# Exploring a minibinder for lymphocyte antigen 75

The target is the ricin B-type lectin domain of human lymphocyte antigen 75: NDPFTIVHGNTGKCIKPVYGWIVADDCDETEDKLWKWVSQHRLFHLHSQKCLGLDITKSVNELRMFSCDSSAMLWWKCEHHSLYGAARYRLALKDGHGTAISNASDVWKKGGSEESLCDQPYHE

The starting design is a 65-residue minibinder: LNGGSESQYLVILVRLVPELKRLQAQLAEAIRSGADPSVIEDLERQIEEKKKEVIRVADLKMRAN

A model of the two together, with the target as the first chain:
Amino acid sequence: NDPFTIVHGNTGKCIKPVYGWIVADDCDETEDKLWKWVSQHRLFHLHSQKCLGLDITKSVNELRMFSCDSSAMLWWKCEHHSLYGAARYRLALKDGHGTAISNASDVWKKGGSEESLCDQPYHE
Amino acid sequence: LNGGSESQYLVILVRLVPELKRLQAQLAEAIRSGADPSVIEDLERQIEEKKKEVIRVADLKMRAN
Repeated sequence: NDPFTIVHGNTGKCIKPVYGWIVADDCDETEDKLWKWVSQHRLFHLHSQKCLGLDITKSVNELRMFSCDSSAMLWWKCEHHSLYGAARYRLALKDGHGTAISNASDVWKKGGSEESLCDQPYHE
Repeated sequence: LNGGSESQYLVILVRLVPELKRLQAQLAEAIRSGADPSVIEDLERQIEEKKKEVIRVADLKMRAN
């Protein structure tokens, strides 16, 4: 299971963590933009060795990086080009920053591949 | 609770999170309006209890998958 970029289909930008927060940047395969599906529906970031998470306990949801052995909200599922996190909030970009909101229409793609991001969503 | 269906825990979580957000909004309004300290303390207690419940259900959902 090769690492991949996560492309925001609406803008053509790729997501990466910066100081633990998710931002959009021009796409390339630099180490900061490479991800893998791993067990328990987690999205693993190769450079930081952390997992994408959604803290739904805040008044405004916080999309950020967590240790992958955290018991919190690291679950993601890809369905029809949407990425659903905890409580089925959908991954979105707002003003160049990653967030997750209800009813987002954002489309997410696997970069550099004809495979859908939703194909083989995780690996042991 | 182990091995429960994904939809069971998801249904619970989808109901709990809006409840938590409403409590957080109520606390913000109480602070802004200068409510009695006992009202604020009660809202803070309710919020902490609900946060623990949300985290517990979220963890159960992860283990069920």

The binder lays two helices across a site that includes the target's Ile56–Asn61 loop and a largely nonpolar surface formed by Met73, Trp75, Ala87 and Tyr89. Each candidate mutates the running best, the top binder design so far. All structures and binding effects here are computed, and confirming them would take experiments.

## 1. Asp59Glu

Binder Asp59, in helix 2, hydrogen-bonds to target Ser71. Should I worry that Asp59Glu might wreck binding?

Result: Yes, binding is predicted to worsen greatly, and the starting design stays. No reliable binding pose emerges. Glutamate keeps the charge but adds a carbon, which suggests that reach or shape matters here.

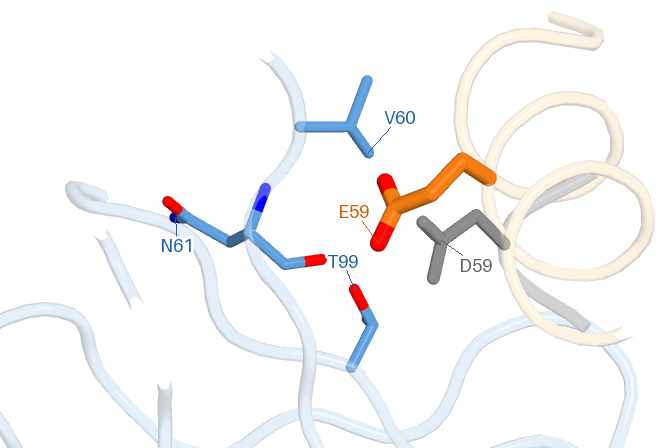
Asp59Glu, with the old binder laid onto the new pose, showing the old side chain in gray, the new one in orange and target Val60, Asn61 and Thr99 in blue. Only one of the repeated predictions is pictured each time, with dashes for its possible hydrogen bonds; the description keeps to bonds found in a majority of the models.

## 2. Asp59Leu

Asp59Leu replaces the same partner of target Ser71 with a nonpolar side chain of similar shape. Would swapping the running best for this variant improve our hit?

Result: No, it is a large predicted setback and is dropped. The binder cannot be placed with confidence. Leucine cannot hydrogen-bond through its side chain, so both replacements may fail because this design needs a short polar residue here.

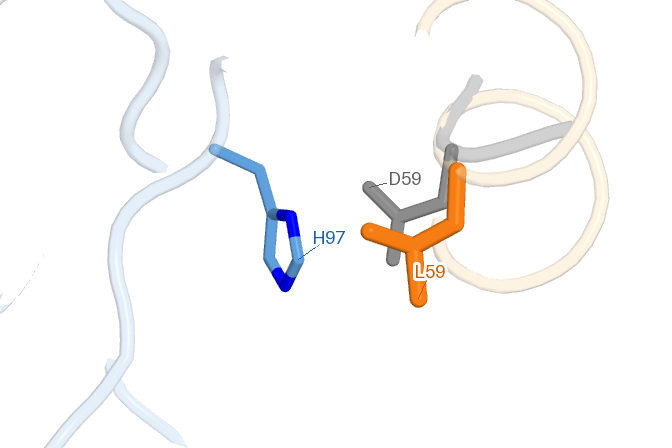
Asp59Leu and target His97, with the old binder overlaid on the new pose.

## 3. Leu20His and Val54Asn

Binder Leu20, in helix 1, rests on target Thr57, while Val54, in helix 2, meets target Ile56. Is the variant with Leu20His and Val54Asn a weaker or stronger partner?

Result: Far weaker, by prediction, so neither mutation is kept. The pose becomes uncertain. Polar groups probably make a poor cover for this part of the target loop, though the two effects cannot be separated.

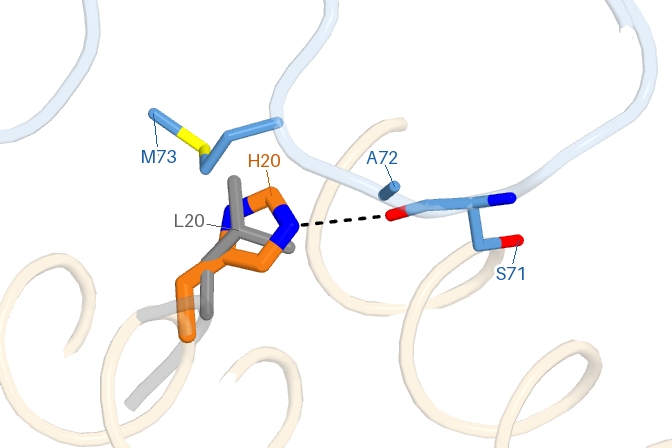
Leu20His and target Ser71, Ala72 and Met73, with the old binder overlaid on the new pose.

## 4. Ala58Phe and Lys61Val

In binder helix 2, Ala58 touches target Met73 and Lys61 lies against target Trp75. Do Ala58Phe and Lys61Val make a weaker binder?

Result: Yes, predicted binding is probably weaker, and the starting design stays. Phe58 reaches target Ile56, Met73, Trp75 and Ala86, and Val61 still touches Trp75. Binder Glu6 gains hydrogen bonds to target His41 and Trp75, and binder Leu10 trades target Arg88 for Trp75. However, binder Lys51 and Ile55 both leave target Thr57. The pair may improve local packing at the expense of the fit further along the helix.

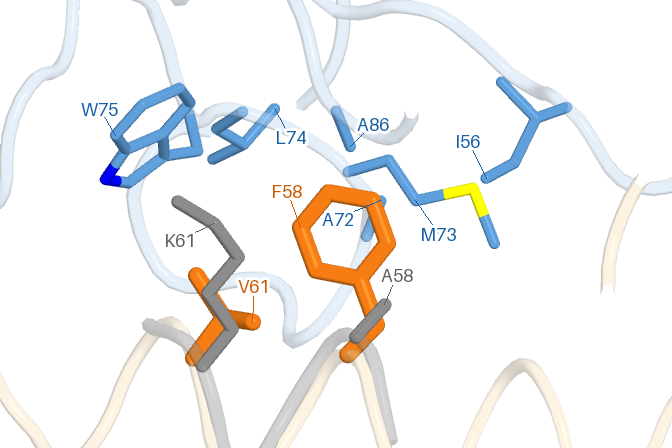
Ala58Phe and Lys61Val with target Ile56, Ala72, Met73, Leu74, Trp75 and Ala86.

## 5. Gln24Tyr

Binder Gln24, in helix 1, hydrogen-bonds to the backbone of target Thr57 and Ser59 and rests against Ser59. Should I expect Gln24Tyr to boost binding?

Result: Yes, a boost is predicted, and this becomes the running best. Tyr24 keeps the bond to Thr57, gives up the one to Ser59, and lies along target Thr57, Lys58 and Ser59. Its broad ring likely covers the loop better while its hydroxyl still offers a hydrogen bond.

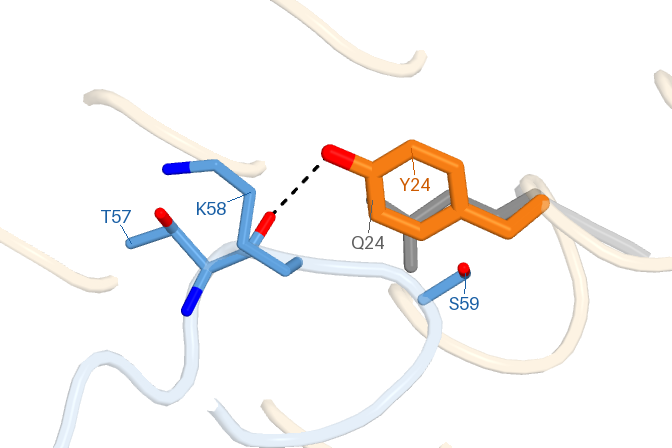
Gln24Tyr with target Thr57, Lys58 and Ser59.

## 6. Val11Pro and Lys61Glu

In the running best, neither Val11 in helix 1 nor Lys61 in helix 2 touches the target consistently. What is the call on Val11Pro with Lys61Glu: keep, cut or indifferent?

Result: Keep; predicted binding improves, and both carry forward. The binder shifts on the site. Glu61 lies against target Trp75 and hydrogen-bonds to the backbone of target Ala87, while binder Met62 regains contact with Trp75. Glutamate may anchor the new pose, and proline, which tends to bend or break helices, may reshape helix 1. Neither can be credited alone.

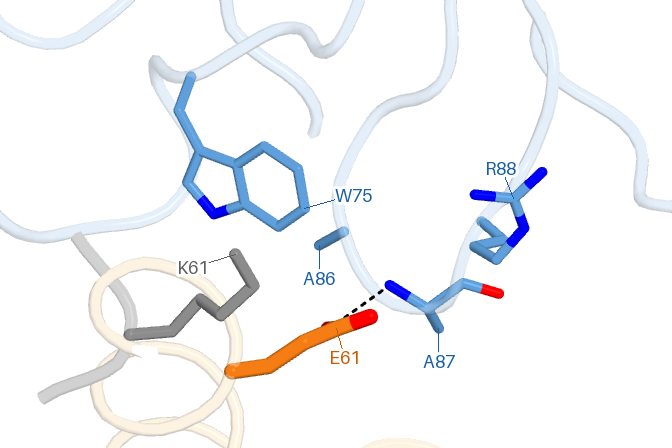
Lys61Glu with target Trp75, Ala86, Ala87 and Arg88.

## 7. Lys51Asn and Met62Ala

Along binder helix 2, Lys51 contacts target Thr57 and Met62 contacts target Trp75. I'm worried that Lys51Asn with Met62Ala might wreck binding. Should I be?

Result: Yes, binding is predicted to fall sharply, and the pair is discarded. No dependable pose remains. Shortening both side chains plausibly removes support at two distant points on the helix, though either change could dominate.

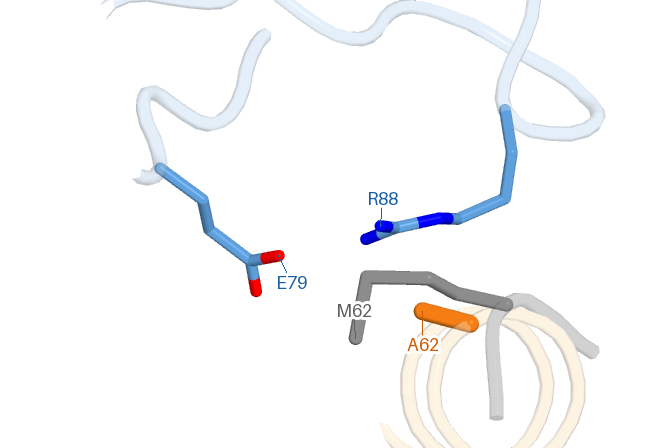
Met62Ala and target Glu79 and Arg88, with the old binder overlaid on the new pose.

## 8. Tyr24Gln

Binder Tyr24 covers target Thr57, Lys58 and Ser59 and bonds to the Thr57 backbone. Would swapping the running best for the Tyr24Gln reversion improve our hit?

Result: No, it is a predicted setback, so tyrosine stays. Gln24 recovers the Ser59 backbone bond, but its packing shrinks to Ser59. Binder Leu13, Val17 and Lys21 lose contact with target Ile56, Tyr89 and Ser59, respectively. New hydrogen bonds from the binder's Gly4 backbone to target Arg88 and from binder Ser5 to target Glu79 apparently cannot offset the lost packing.

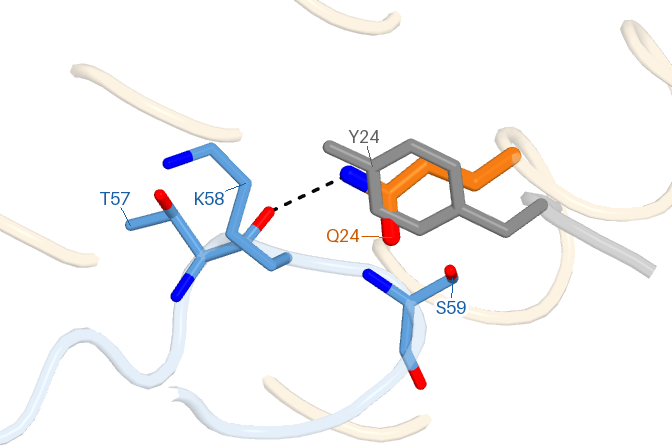
Tyr24Gln with target Thr57, Lys58 and Ser59.

## 9. Ile31Lys

Binder Ile31, in helix 1, makes no lasting contact with the target. Is the Ile31Lys variant a weaker or stronger partner?

Result: Slightly stronger, the prediction suggests, and it becomes the running best. Lys31 has no regular target partner either, so the contacts do not explain this small gain.

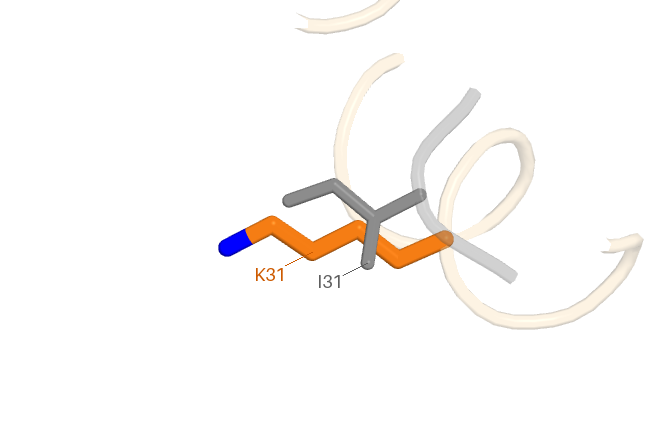
Ile31Lys, with no target residue near enough to draw.

## 10. Tyr24Gln alongside Lys31

With Lys31 in place, binder Tyr24 still lies along target Thr57–Ser59 and bonds to the Thr57 backbone. Does Tyr24Gln make this version a weaker binder?

Result: Yes, it is predicted to be much weaker, and Tyr24 is retained. Gln24 again bonds to the Thr57 and Ser59 backbone but packs only against Ser59. Binder Glu61 loses its bond to target Ala87, and binder Met62 leaves target Trp75. Binder Ser5 and Glu6 gain a hydrogen bond and a salt bridge, respectively, to target Lys77, although Glu6 also nears the like-charged target Glu79. Both reversions suggest that the ring helps seat the wider interface.

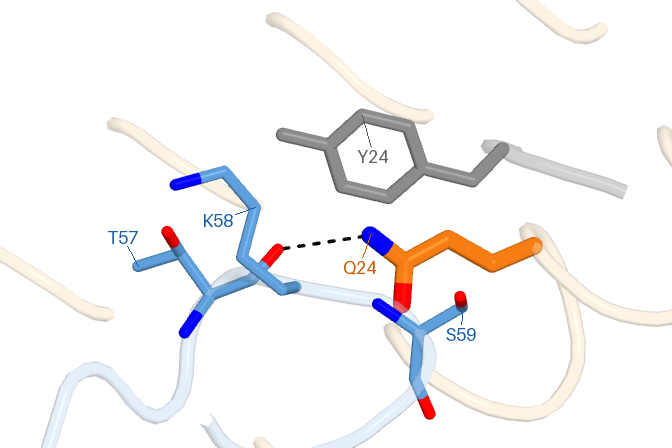
Tyr24Gln beside target Thr57, Lys58 and Ser59.

## 11. Leu10Gln and Val17Tyr

In binder helix 1, Leu10 sits against target Ala87 and Arg88, and Val17 against target Tyr89. Should I expect Leu10Gln with Val17Tyr to boost binding?

Result: No, expect a steep decline in modelled binding; the running best stands. The binder's placement is unreliable. Glutamine may spoil a nonpolar contact and tyrosine may crowd a space suited to valine, but their shares are unknown.

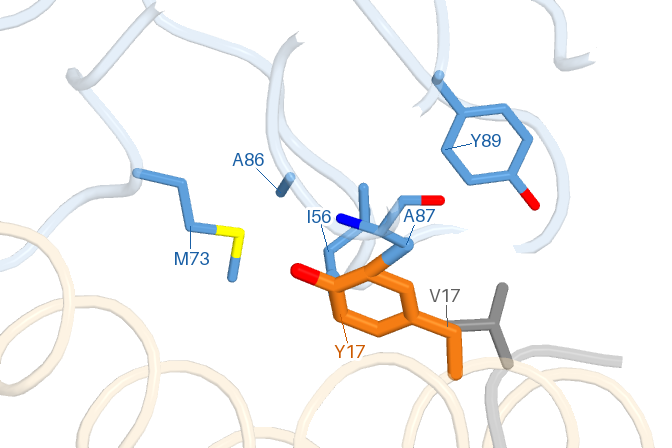
Val17Tyr with target Ile56, Met73, Ala86, Ala87 and Tyr89.

## 12. Val54Gly

Binder Val54, in helix 2, nestles against target Ile56. What is the call on Val54Gly: keep, cut or indifferent?

Result: Cut; computed binding worsens greatly, with no trustworthy pose. Glycine removes the side chain and tends to loosen helices. Together with the earlier pair containing Val54Asn, this points to a need for nonpolar packing against Ile56.

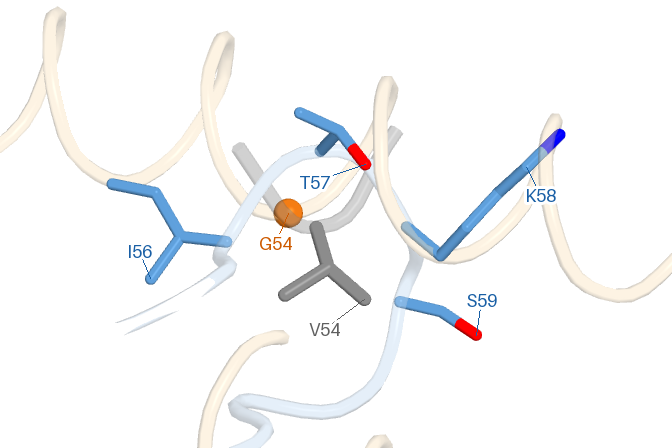
Val54Gly and target Ile56, Thr57, Lys58 and Ser59, with the old binder overlaid on the new pose.

## 13. Val17Trp

Binder Val17 is helix 1's contact with target Tyr89. Should I worry that Val17Trp might wreck binding?

Result: Yes, predicted binding is far worse, so valine stays. No convincing pose is found. Tryptophan is probably too bulky for this position, a reading that also fits the candidate containing Val17Tyr.

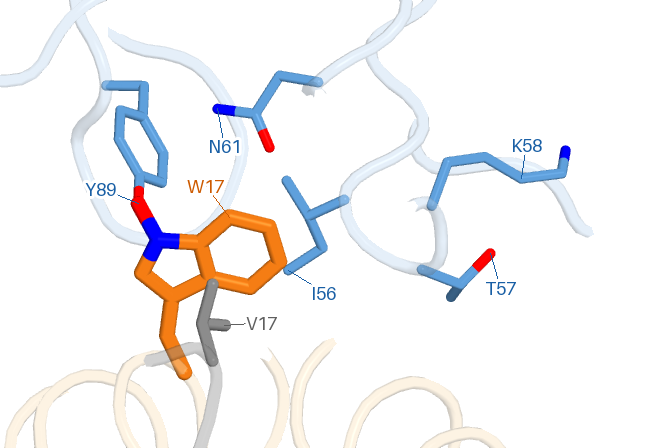
Val17Trp with target Ile56, Thr57, Lys58, Asn61 and Tyr89.

## 14. Lys51Ile

Binder Lys51, in helix 2, leans on target Thr57. Would swapping the running best for the Lys51Ile variant improve our hit?

Result: No, it is a predicted setback and is not kept. Ile51 still touches Thr57, but binder Leu10 loses target Ala87, and binder Glu61 loses both target Trp75 and its Ala87 bond. Binder Glu6 gains salt bridges to target Lys77 and Arg88 while approaching the like-charged Glu79. A shorter side chain at position 51 may change how the helices sit, disturbing distant contacts.

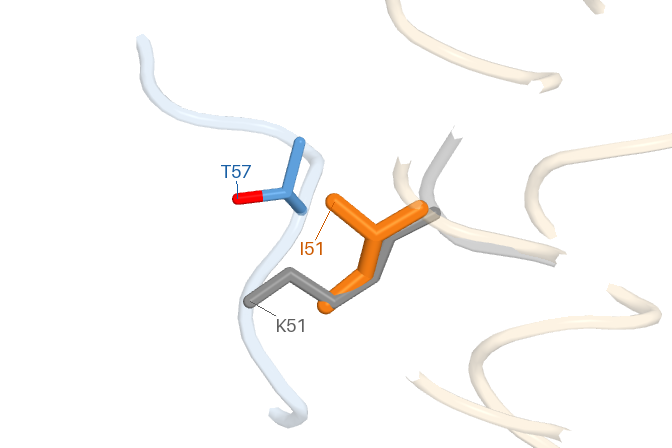
Lys51Ile with target Thr57.

## The best design and what the target wants

The best design is candidate 9, which carries Val11Pro, Gln24Tyr, Ile31Lys and Lys61Glu: LNGGSESQYLPILVRLVPELKRLYAQLAEAKRSGADPSVIEDLERQIEEKKKEVIRVADLEMRAN

It is predicted to bind far better than the start, and its interface is modelled with confidence.

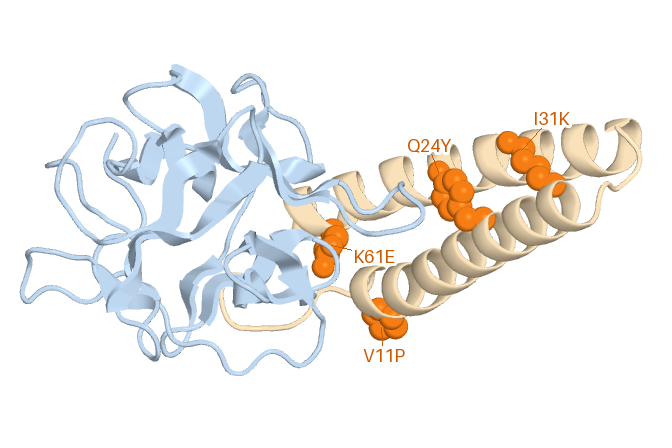
The whole final complex, with the target in pale blue, the binder in pale orange and side chains that differ from the start as orange spheres.

The predictions favor close coverage of the target's Ile56–Asn61 loop. Tyrosine at binder position 24 is the best-supported gain, combining ring packing with a backbone hydrogen bond. Binder Lys21 bonds to the loop's backbone and to Asn61, while binder Leu20, Val54, Ile55 and the long side chain of Lys51 surround target Ile56 and Thr57.

Across target Trp75 and Ala87–Tyr89, the favored design uses nonpolar Leu10, Leu13, Val17 and Met62. Its Glu61, introduced together with Pro11, adds a hydrogen bond to the target backbone. Aspartate is also the safest choice at binder position 59, although its bond to target Ser71 is absent from the final model.

The predictions argue against large rings at position 17, glycine at 54, a shorter side chain at 51 and, on the evidence of paired mutations only, polar replacements for nonpolar contacts. New polar contacts near the binder's N-terminus do not appear to compensate for lost packing along the helices.